Engineer: The target is a PAS domain-containing protein from Pseudomonadota.

Target sequence: MSTASQPRGLLTHLRLRRRDAHLEGRLAAIERSQAVIEFDLDGTILDANANFLDAFGCRLEDVRGRHHRMFVDADEAAGEGYREFWRALGRGEFLSGQFRRLRPDGREVWLQATYNPLFDDAGRPVRVVKFASDITAQKQRDLDTGGQIAAIEQAMAVI

Starting minibinder: DKAIEKLKKVAKKYLDKLDGETRERAMDFVQSILEEVEKNPGDPLEAQEILYMIFQSLLMQQS

Predicted starting complex, target first:
């Protein structure tokens, strides 16, 4: 019996470890770039990662158990649209878009995000996970550019 | 089983939102996740979270 059988077994382990490590490395890189927060179906905050907490300037202990509405403009949070937003998620609907949110200190945060229901084995929604990217800086530059374009168009129209 | 079928339905919904090159990369990711779930079923909710995280990242890259 040659020792070649040991290299084949070792190679199989190395391929699985490399593939597992490569996949894990790719996922970790993605996770480092994304704000993540989890809710129950009524909007109660269950968990959030460091990126989310940093974007909102808060600590997990200060937000866990509170409601998602703490980050939403008070008029919007009181509206029927906001109630339907959570009812839709509770029915298992996926919601995505750009959302204006408020930090606890009142400062604005813009998020490009998806709200994704998590389903149990029976196919029922049981939680919601939100994945988001902070686009506040890009949104601010877009608003500034839009104002400059509008001013230029107004000046051109006078001519 | 039902967990795998659910992951495939979620993946298809998001794959349809991606352009061709990004969609091709996403399909490779999805296949890798499905294979890992079959080998190590683990928490099916966690697999769904990972899939959603990948798609969000790819959507941001596309735009």

Analyst: Every structure and every effect on binding here is computed, reflecting how a structure prediction model rates the interface, and none is measured.

Engineer: What happens with K17H, L45K and Y52W together in the binder?

Analyst: That mutant is predicted to bind far worse and cannot be placed reliably. K17 has no lasting contact, but L45 rests against the target's L118 and V126, and Y52 sits among its F94, N116, L118, V129 and F131. Added charge or a larger ring may disturb this mostly hydrophobic patch.

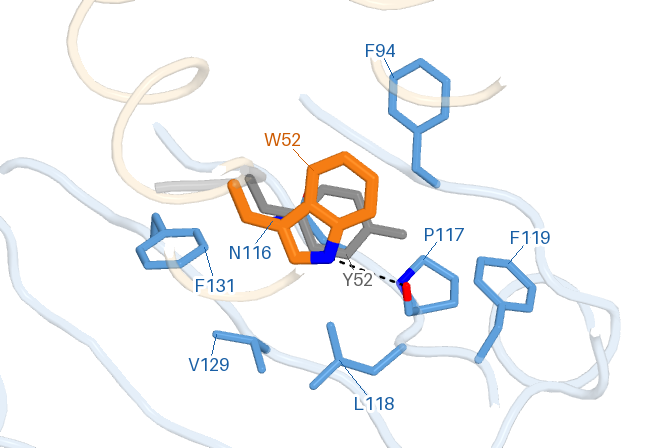
Y52W near the target's F94, L118 and F131, with the old side chain gray, the new one orange and target residues blue. The close-ups each come from a single predicted structure, whose polar contacts are dashed; the text counts only contacts that most of the models share.

Engineer: And F29H, L45D and M53F?

Analyst: Predicted affinity falls, and the binding position is uncertain. Originally F29 touches the target's L23 and R26, while M53 lies against its L27, I30, E31 and F131. Two hydrophobic side chains turn polar and a flexible one becomes a rigid ring, so any could be responsible.

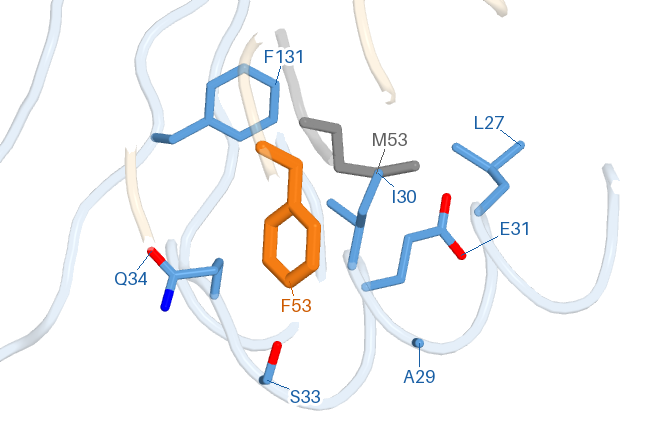
M53F beside the target's L27, I30, E31 and F131.

Engineer: How about Q48A, Y52W and M53L?

Analyst: The mutant is far inferior by the score, again without a dependable placement. Alanine cannot make Q48's side-chain hydrogen bond to the backbone of the target's F119. Tryptophan at 52 has now appeared in two heavy losses, though never alone. The starting design remains the running best.

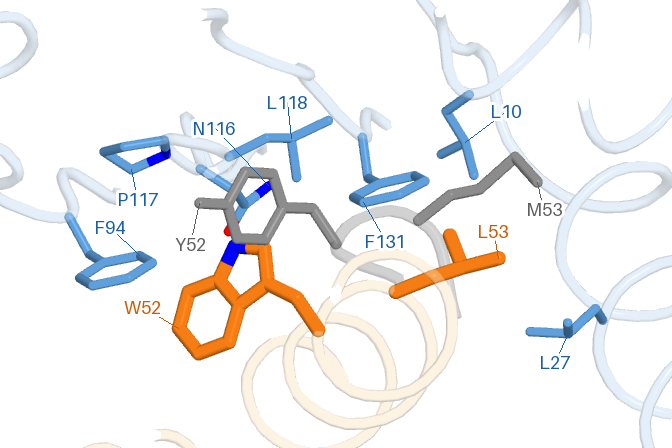
Y52W and M53L with the target's L27, F94, L118 and F131.

Engineer: What does I33L do?

Analyst: The score is essentially unchanged, so it is not kept. I33, in the binder's second helix, touches the target's L23, whereas leucine finds no consistent partner. That contact seems to contribute little.

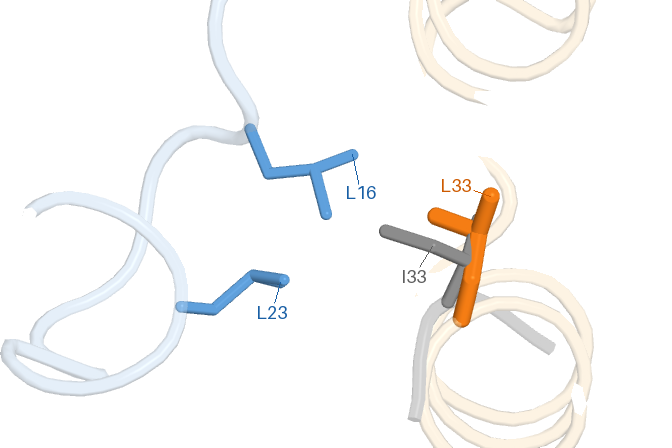
I33L near the target's L16 and L23.

Engineer: And K13R, in the first helix?

Analyst: Predicted affinity holds level, and lysine stays. It lies against the target's F94, which arginine only grazes. Both are long and positive, and neither seems to offer an advantage beside that ring.

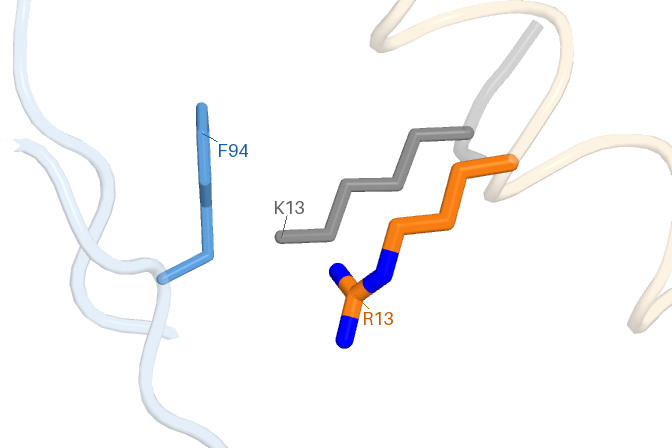
K13R beside the target's F94.

Engineer: What about I50V, in the third helix?

Analyst: The calculation has no real preference, so isoleucine remains. Valine keeps the contact with the target's L27 and adds its L14. A slightly smaller branched hydrophobe appears to serve equally well here.

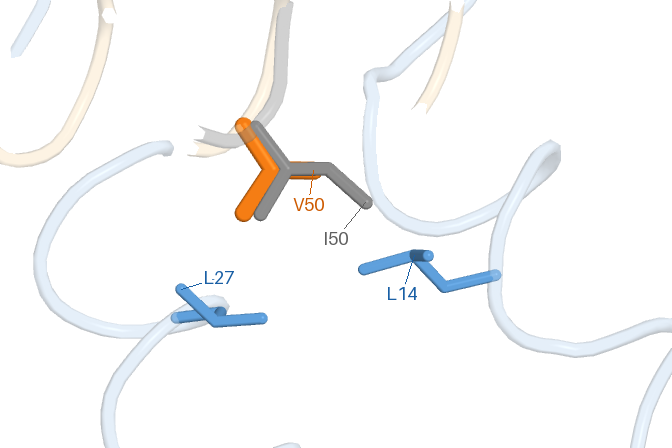
I50V with the target's L14 and L27.

Engineer: How does Q56F fare?

Analyst: It is predicted to bind better and becomes the running best. Glutamine touches the target's Q34 and F131 and hydrogen-bonds to its T114 and Q112 backbone. Phenylalanine gives up those bonds but spreads across Q34, Q112, A113, T114, F131, A132 and S133. Covering these strands with a broad ring probably outweighs the lost polar bonds.

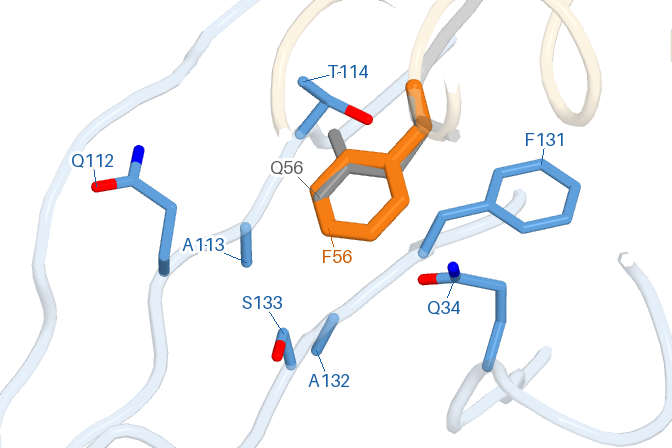
Q56F against the target's Q34, Q112 to T114 and F131 to S133.

Engineer: What if Y52F is added?

Analyst: The effect is computed to be neutral, and it is not adopted. Removing the hydroxyl ends a hydrogen bond to the backbone of the target's P117, and contact with V129 goes too. The ring still meets F94, N116, L118 and F131, suggesting that it supplies most of this residue's value.

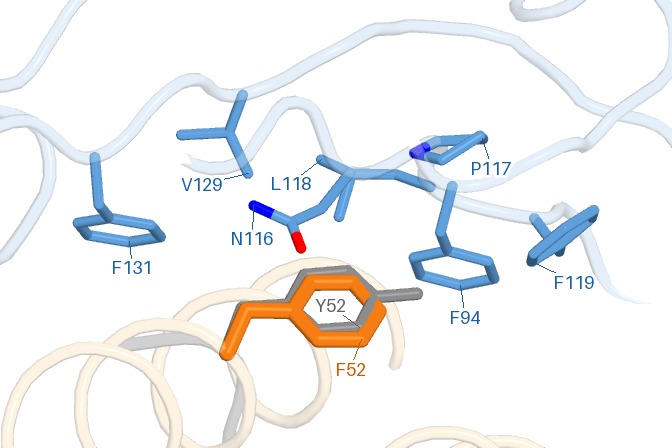
Y52F among the target's F94, N116, P117, L118 and F131.

Engineer: And D43Y with E49P?

Analyst: The pair is strongly disfavored by the calculation, with no trustworthy binding arrangement. D43, in a binder loop, just brushes the target's H13. E49 touches the target's L118 and lies near its like-charged E38. Proline removes that repulsion but may distort the third helix, although the tyrosine could also be at fault.

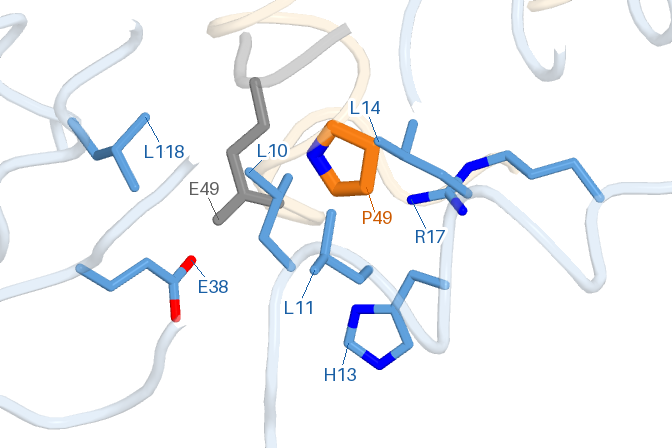
E49P, laid onto the earlier design's pose, near the target's L10, E38 and L118.

Engineer: What does Q48A do alone?

Analyst: Predicted affinity drops sharply, and the binder's placement becomes uncertain. Q48 lies against the target's L118 and F119 and hydrogen-bonds to the F119 backbone. Alanine has neither the reach nor the amide, so glutamine looks like an anchor. This substitution may also account for the earlier loss that included it.

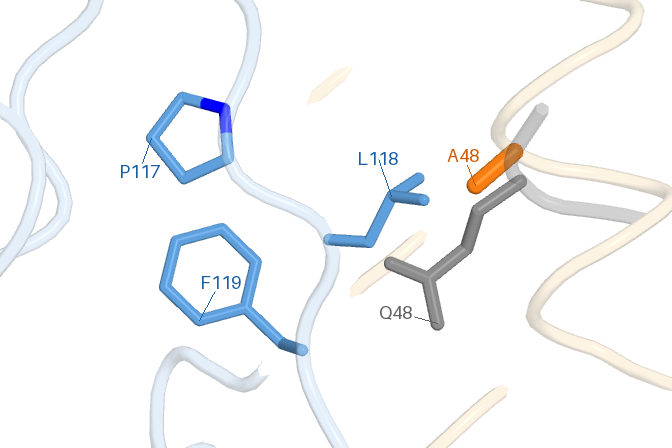
Q48A beside the target's P117, L118 and F119.

Engineer: How about E49F, Y52F and F56M?

Analyst: This mutant is computed to be highly unfavorable. F49 reaches a hydrophobic group including the target's L10, L11, L14 and V36, but M56 retains only T114 and F131 from the ring's broad footprint. The binder's F29 and I33 also leave the target's L23. Since Y52F is neutral alone, I suspect the lost ring at 56 or the bulk at 49.

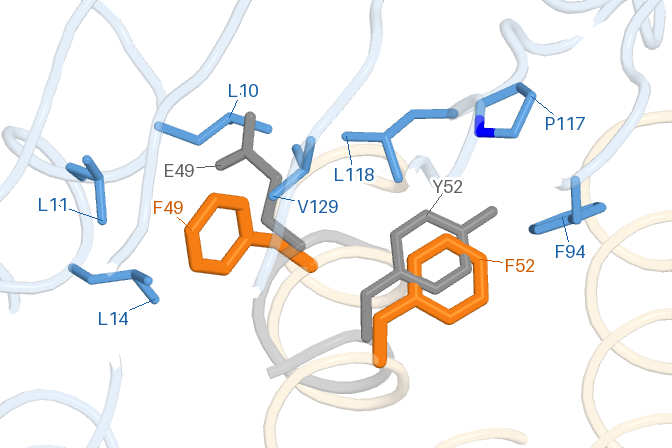
Y52F and E49F with the target's L10, L14, F94 and L118.

Engineer: And A3M, Y52F and I54Q?

Analyst: The combination is superior by the score, and all three enter the running best. Where A3 has no stable contact, methionine reaches the target's F119, D120 and D121. F52 keeps the main ring contacts, while Q54 trades isoleucine's contact with the target's L27 for a light touch on I30. Methionine's added reach is a plausible cause, but it is not tested alone.

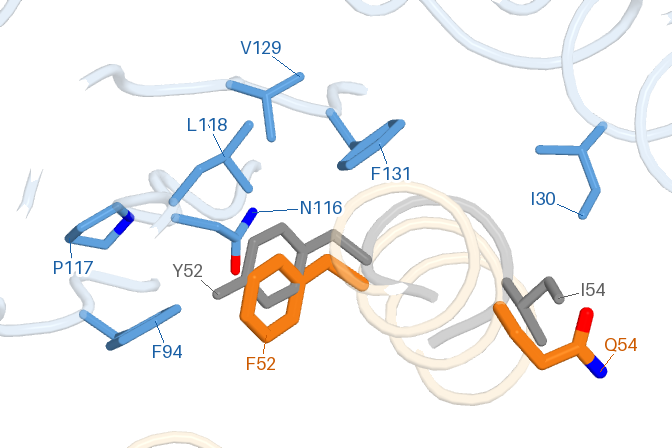
Y52F and I54Q with the target's I30, F94, L118 and F131.

Engineer: What comes of K13W with F56V?

Analyst: It is predicted to bind much worse and has no well-defined position on the target. K13 has no persistent contact at this stage, whereas F56 spans the target's strands around T114 and F131. Valine is probably too small to cover them, though tryptophan may contribute to the loss.

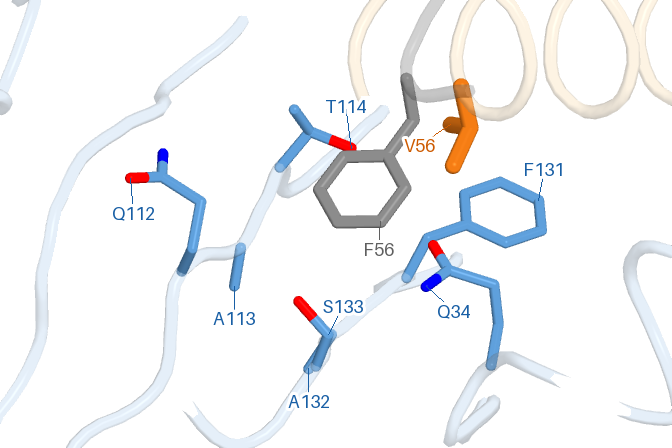
F56V facing the target's Q34, T114, F131 and S133.

Engineer: And P44S with E49V?

Analyst: Predicted affinity rises, and both join the running best. Like proline, S44 makes only glancing contact near the target's D121. V49 loses glutamate's hydrogen bond to the target's L10 backbone, but touches L118 and F131 and puts no negative charge near E38. A compact hydrophobe may suit that setting, though serine's share is unknown.

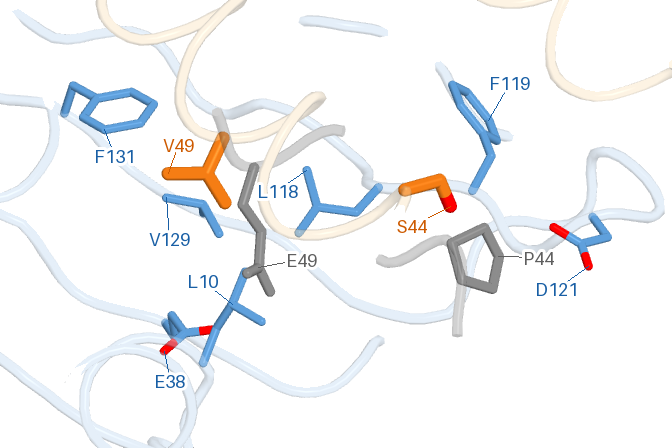
E49V and P44S with the target's E38, L118, D121 and F131.

Engineer: What about D43S?

Analyst: The calculation strongly disfavors it. In the running best, D43 forms a salt bridge with the target's R17. Serine has no regular partner, and the binder sits differently, so the charge pair may help set its orientation.

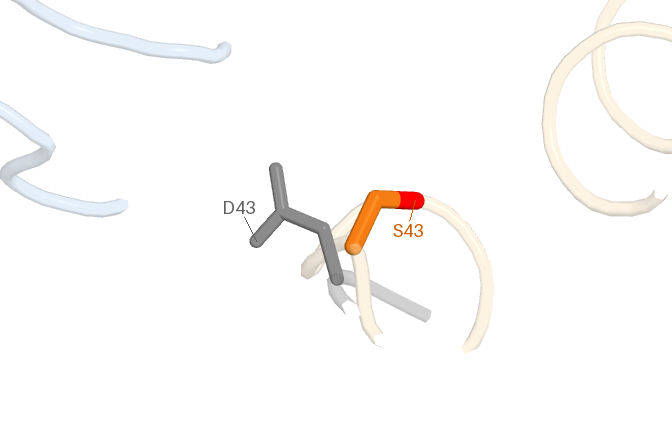
D43S, with the old binder laid onto the new pose and no target residue close enough to be drawn.

Engineer: How do the binder substitutions K17R and F52L fare?

Analyst: They are far inferior by the score, leaving no credible docked position. K17 has no sustained contact, while F52 nestles against the target's F94, N116, L118 and F131. Leucine is hydrophobic but lacks the flat ring shared by tyrosine and phenylalanine, making it the likelier, though unproven, cause.

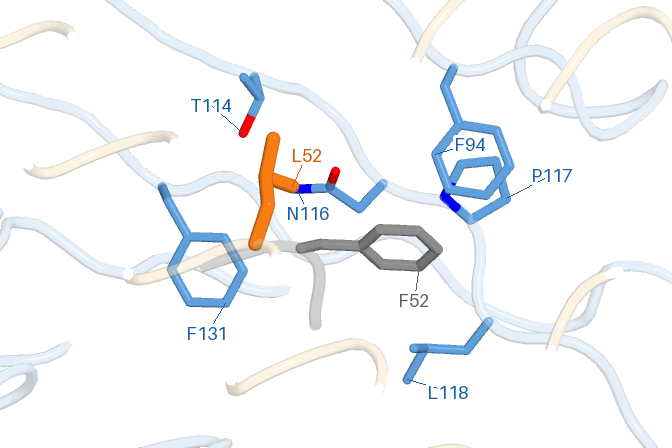
F52L among the target's F94, N116, L118 and F131.

Engineer: And K13G?

Analyst: It is computed to be favorable and becomes the running best. Lysine here touches the target's terminal I159, while glycine merely skims its F94. Elsewhere, the binder's L7 and V10 gain contact with the target's F119, and its Y14 with the target's T114, although F52 loses F94. Removing the side chain may let the first helix settle closer, even though glycine usually destabilizes helices.

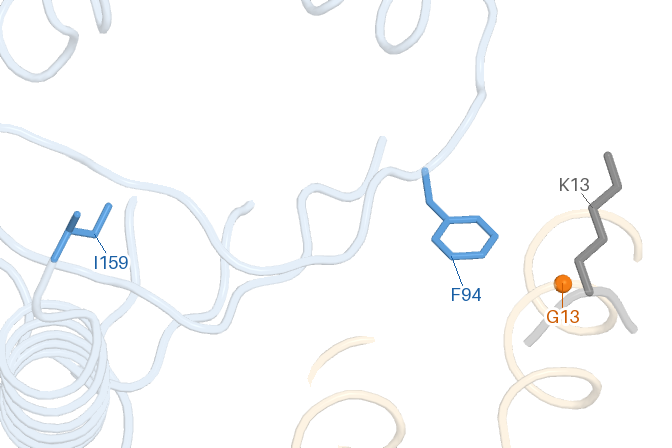
K13G with the target's F94 and I159.

Engineer: What about I50V with L59Y?

Analyst: Predicted affinity falls steeply. Position 50 shifts from the target's L23 to L27, and position 59 swaps faint contact with its S96 and T114 for faint contact with Q112. These changes do not explain so large a loss. The earlier neutral I50V casts suspicion on tyrosine, but that was in a different background.

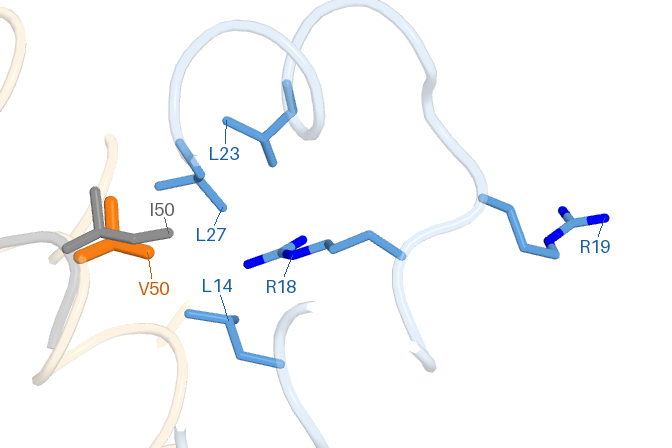
I50V near the target's L14, L23 and L27.

Engineer: And D28A?

Analyst: It is predicted to bind about as well, and is not kept. Neither side chain engages the target. The binder's L45 gains the target's L118, while D43 loses its salt bridge and I50 loses the target's L23. That bridge can apparently lapse without penalty, so it may not fully explain the D43S result.

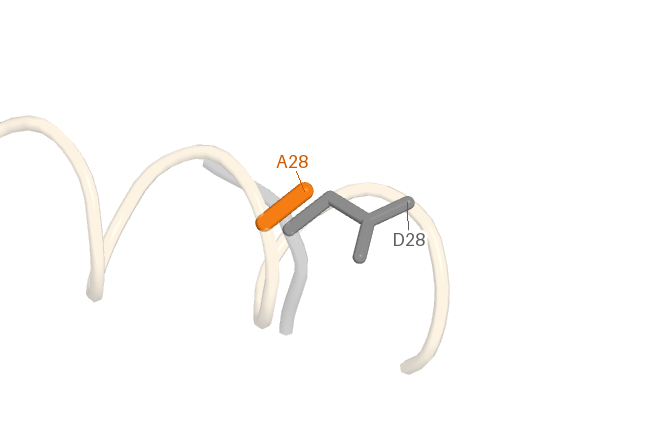
D28A, with no target residue close enough to be drawn.

Engineer: Which design is best overall?

Analyst: The one carrying A3M, K13G, P44S, E49V, Y52F, I54Q and Q56F. It is predicted to bind far better than the start, with a confidently modelled interface.

Its sequence is: DKMIEKLKKVAKGYLDKLDGETRERAMDFVQSILEEVEKNPGDSLEAQVILFMQFFSLLMQQS

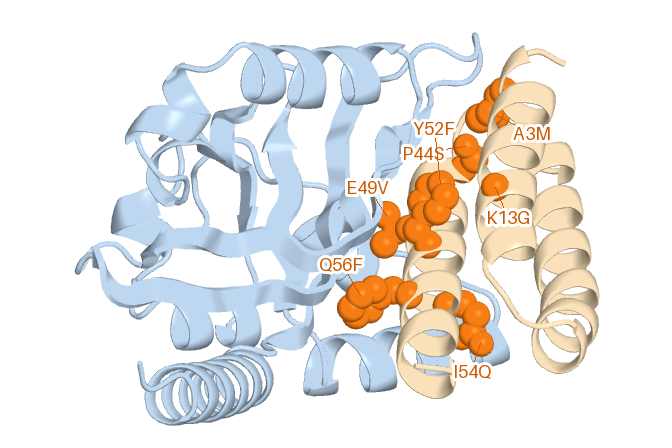
The whole final complex, with the target pale blue, the binder pale orange and side chains that differ from the start as orange spheres.

Engineer: What does this target want from a binder?

Analyst: The predictions favor a largely hydrophobic third helix lying across the target's strands. They prefer phenylalanine at binder position 56, over the target's T114 and F131, and phenylalanine or tyrosine at 52, against its N116 and L118. Glutamine at 48 supplies a hydrogen bond to the target's F119 backbone. The best design also has compact, uncharged V49 against the target's L118, and M53 against its L27, I30 and F131.

Around that core, the binder's M3, L7 and V10 gather at the target's F119, its Y14 hydrogen-bonds to the target's N116, and glycine is favored at 13. The acidic D43 and E46 pair with the target's R17.

The clearest things to avoid are alanine at 48 and serine at 43, each strongly disfavored alone. Methionine or valine at 56, tryptophan or leucine at 52, proline or phenylalanine at 49, and charge at 45 appear only in disfavored combinations, so the predictions argue against them with less certainty.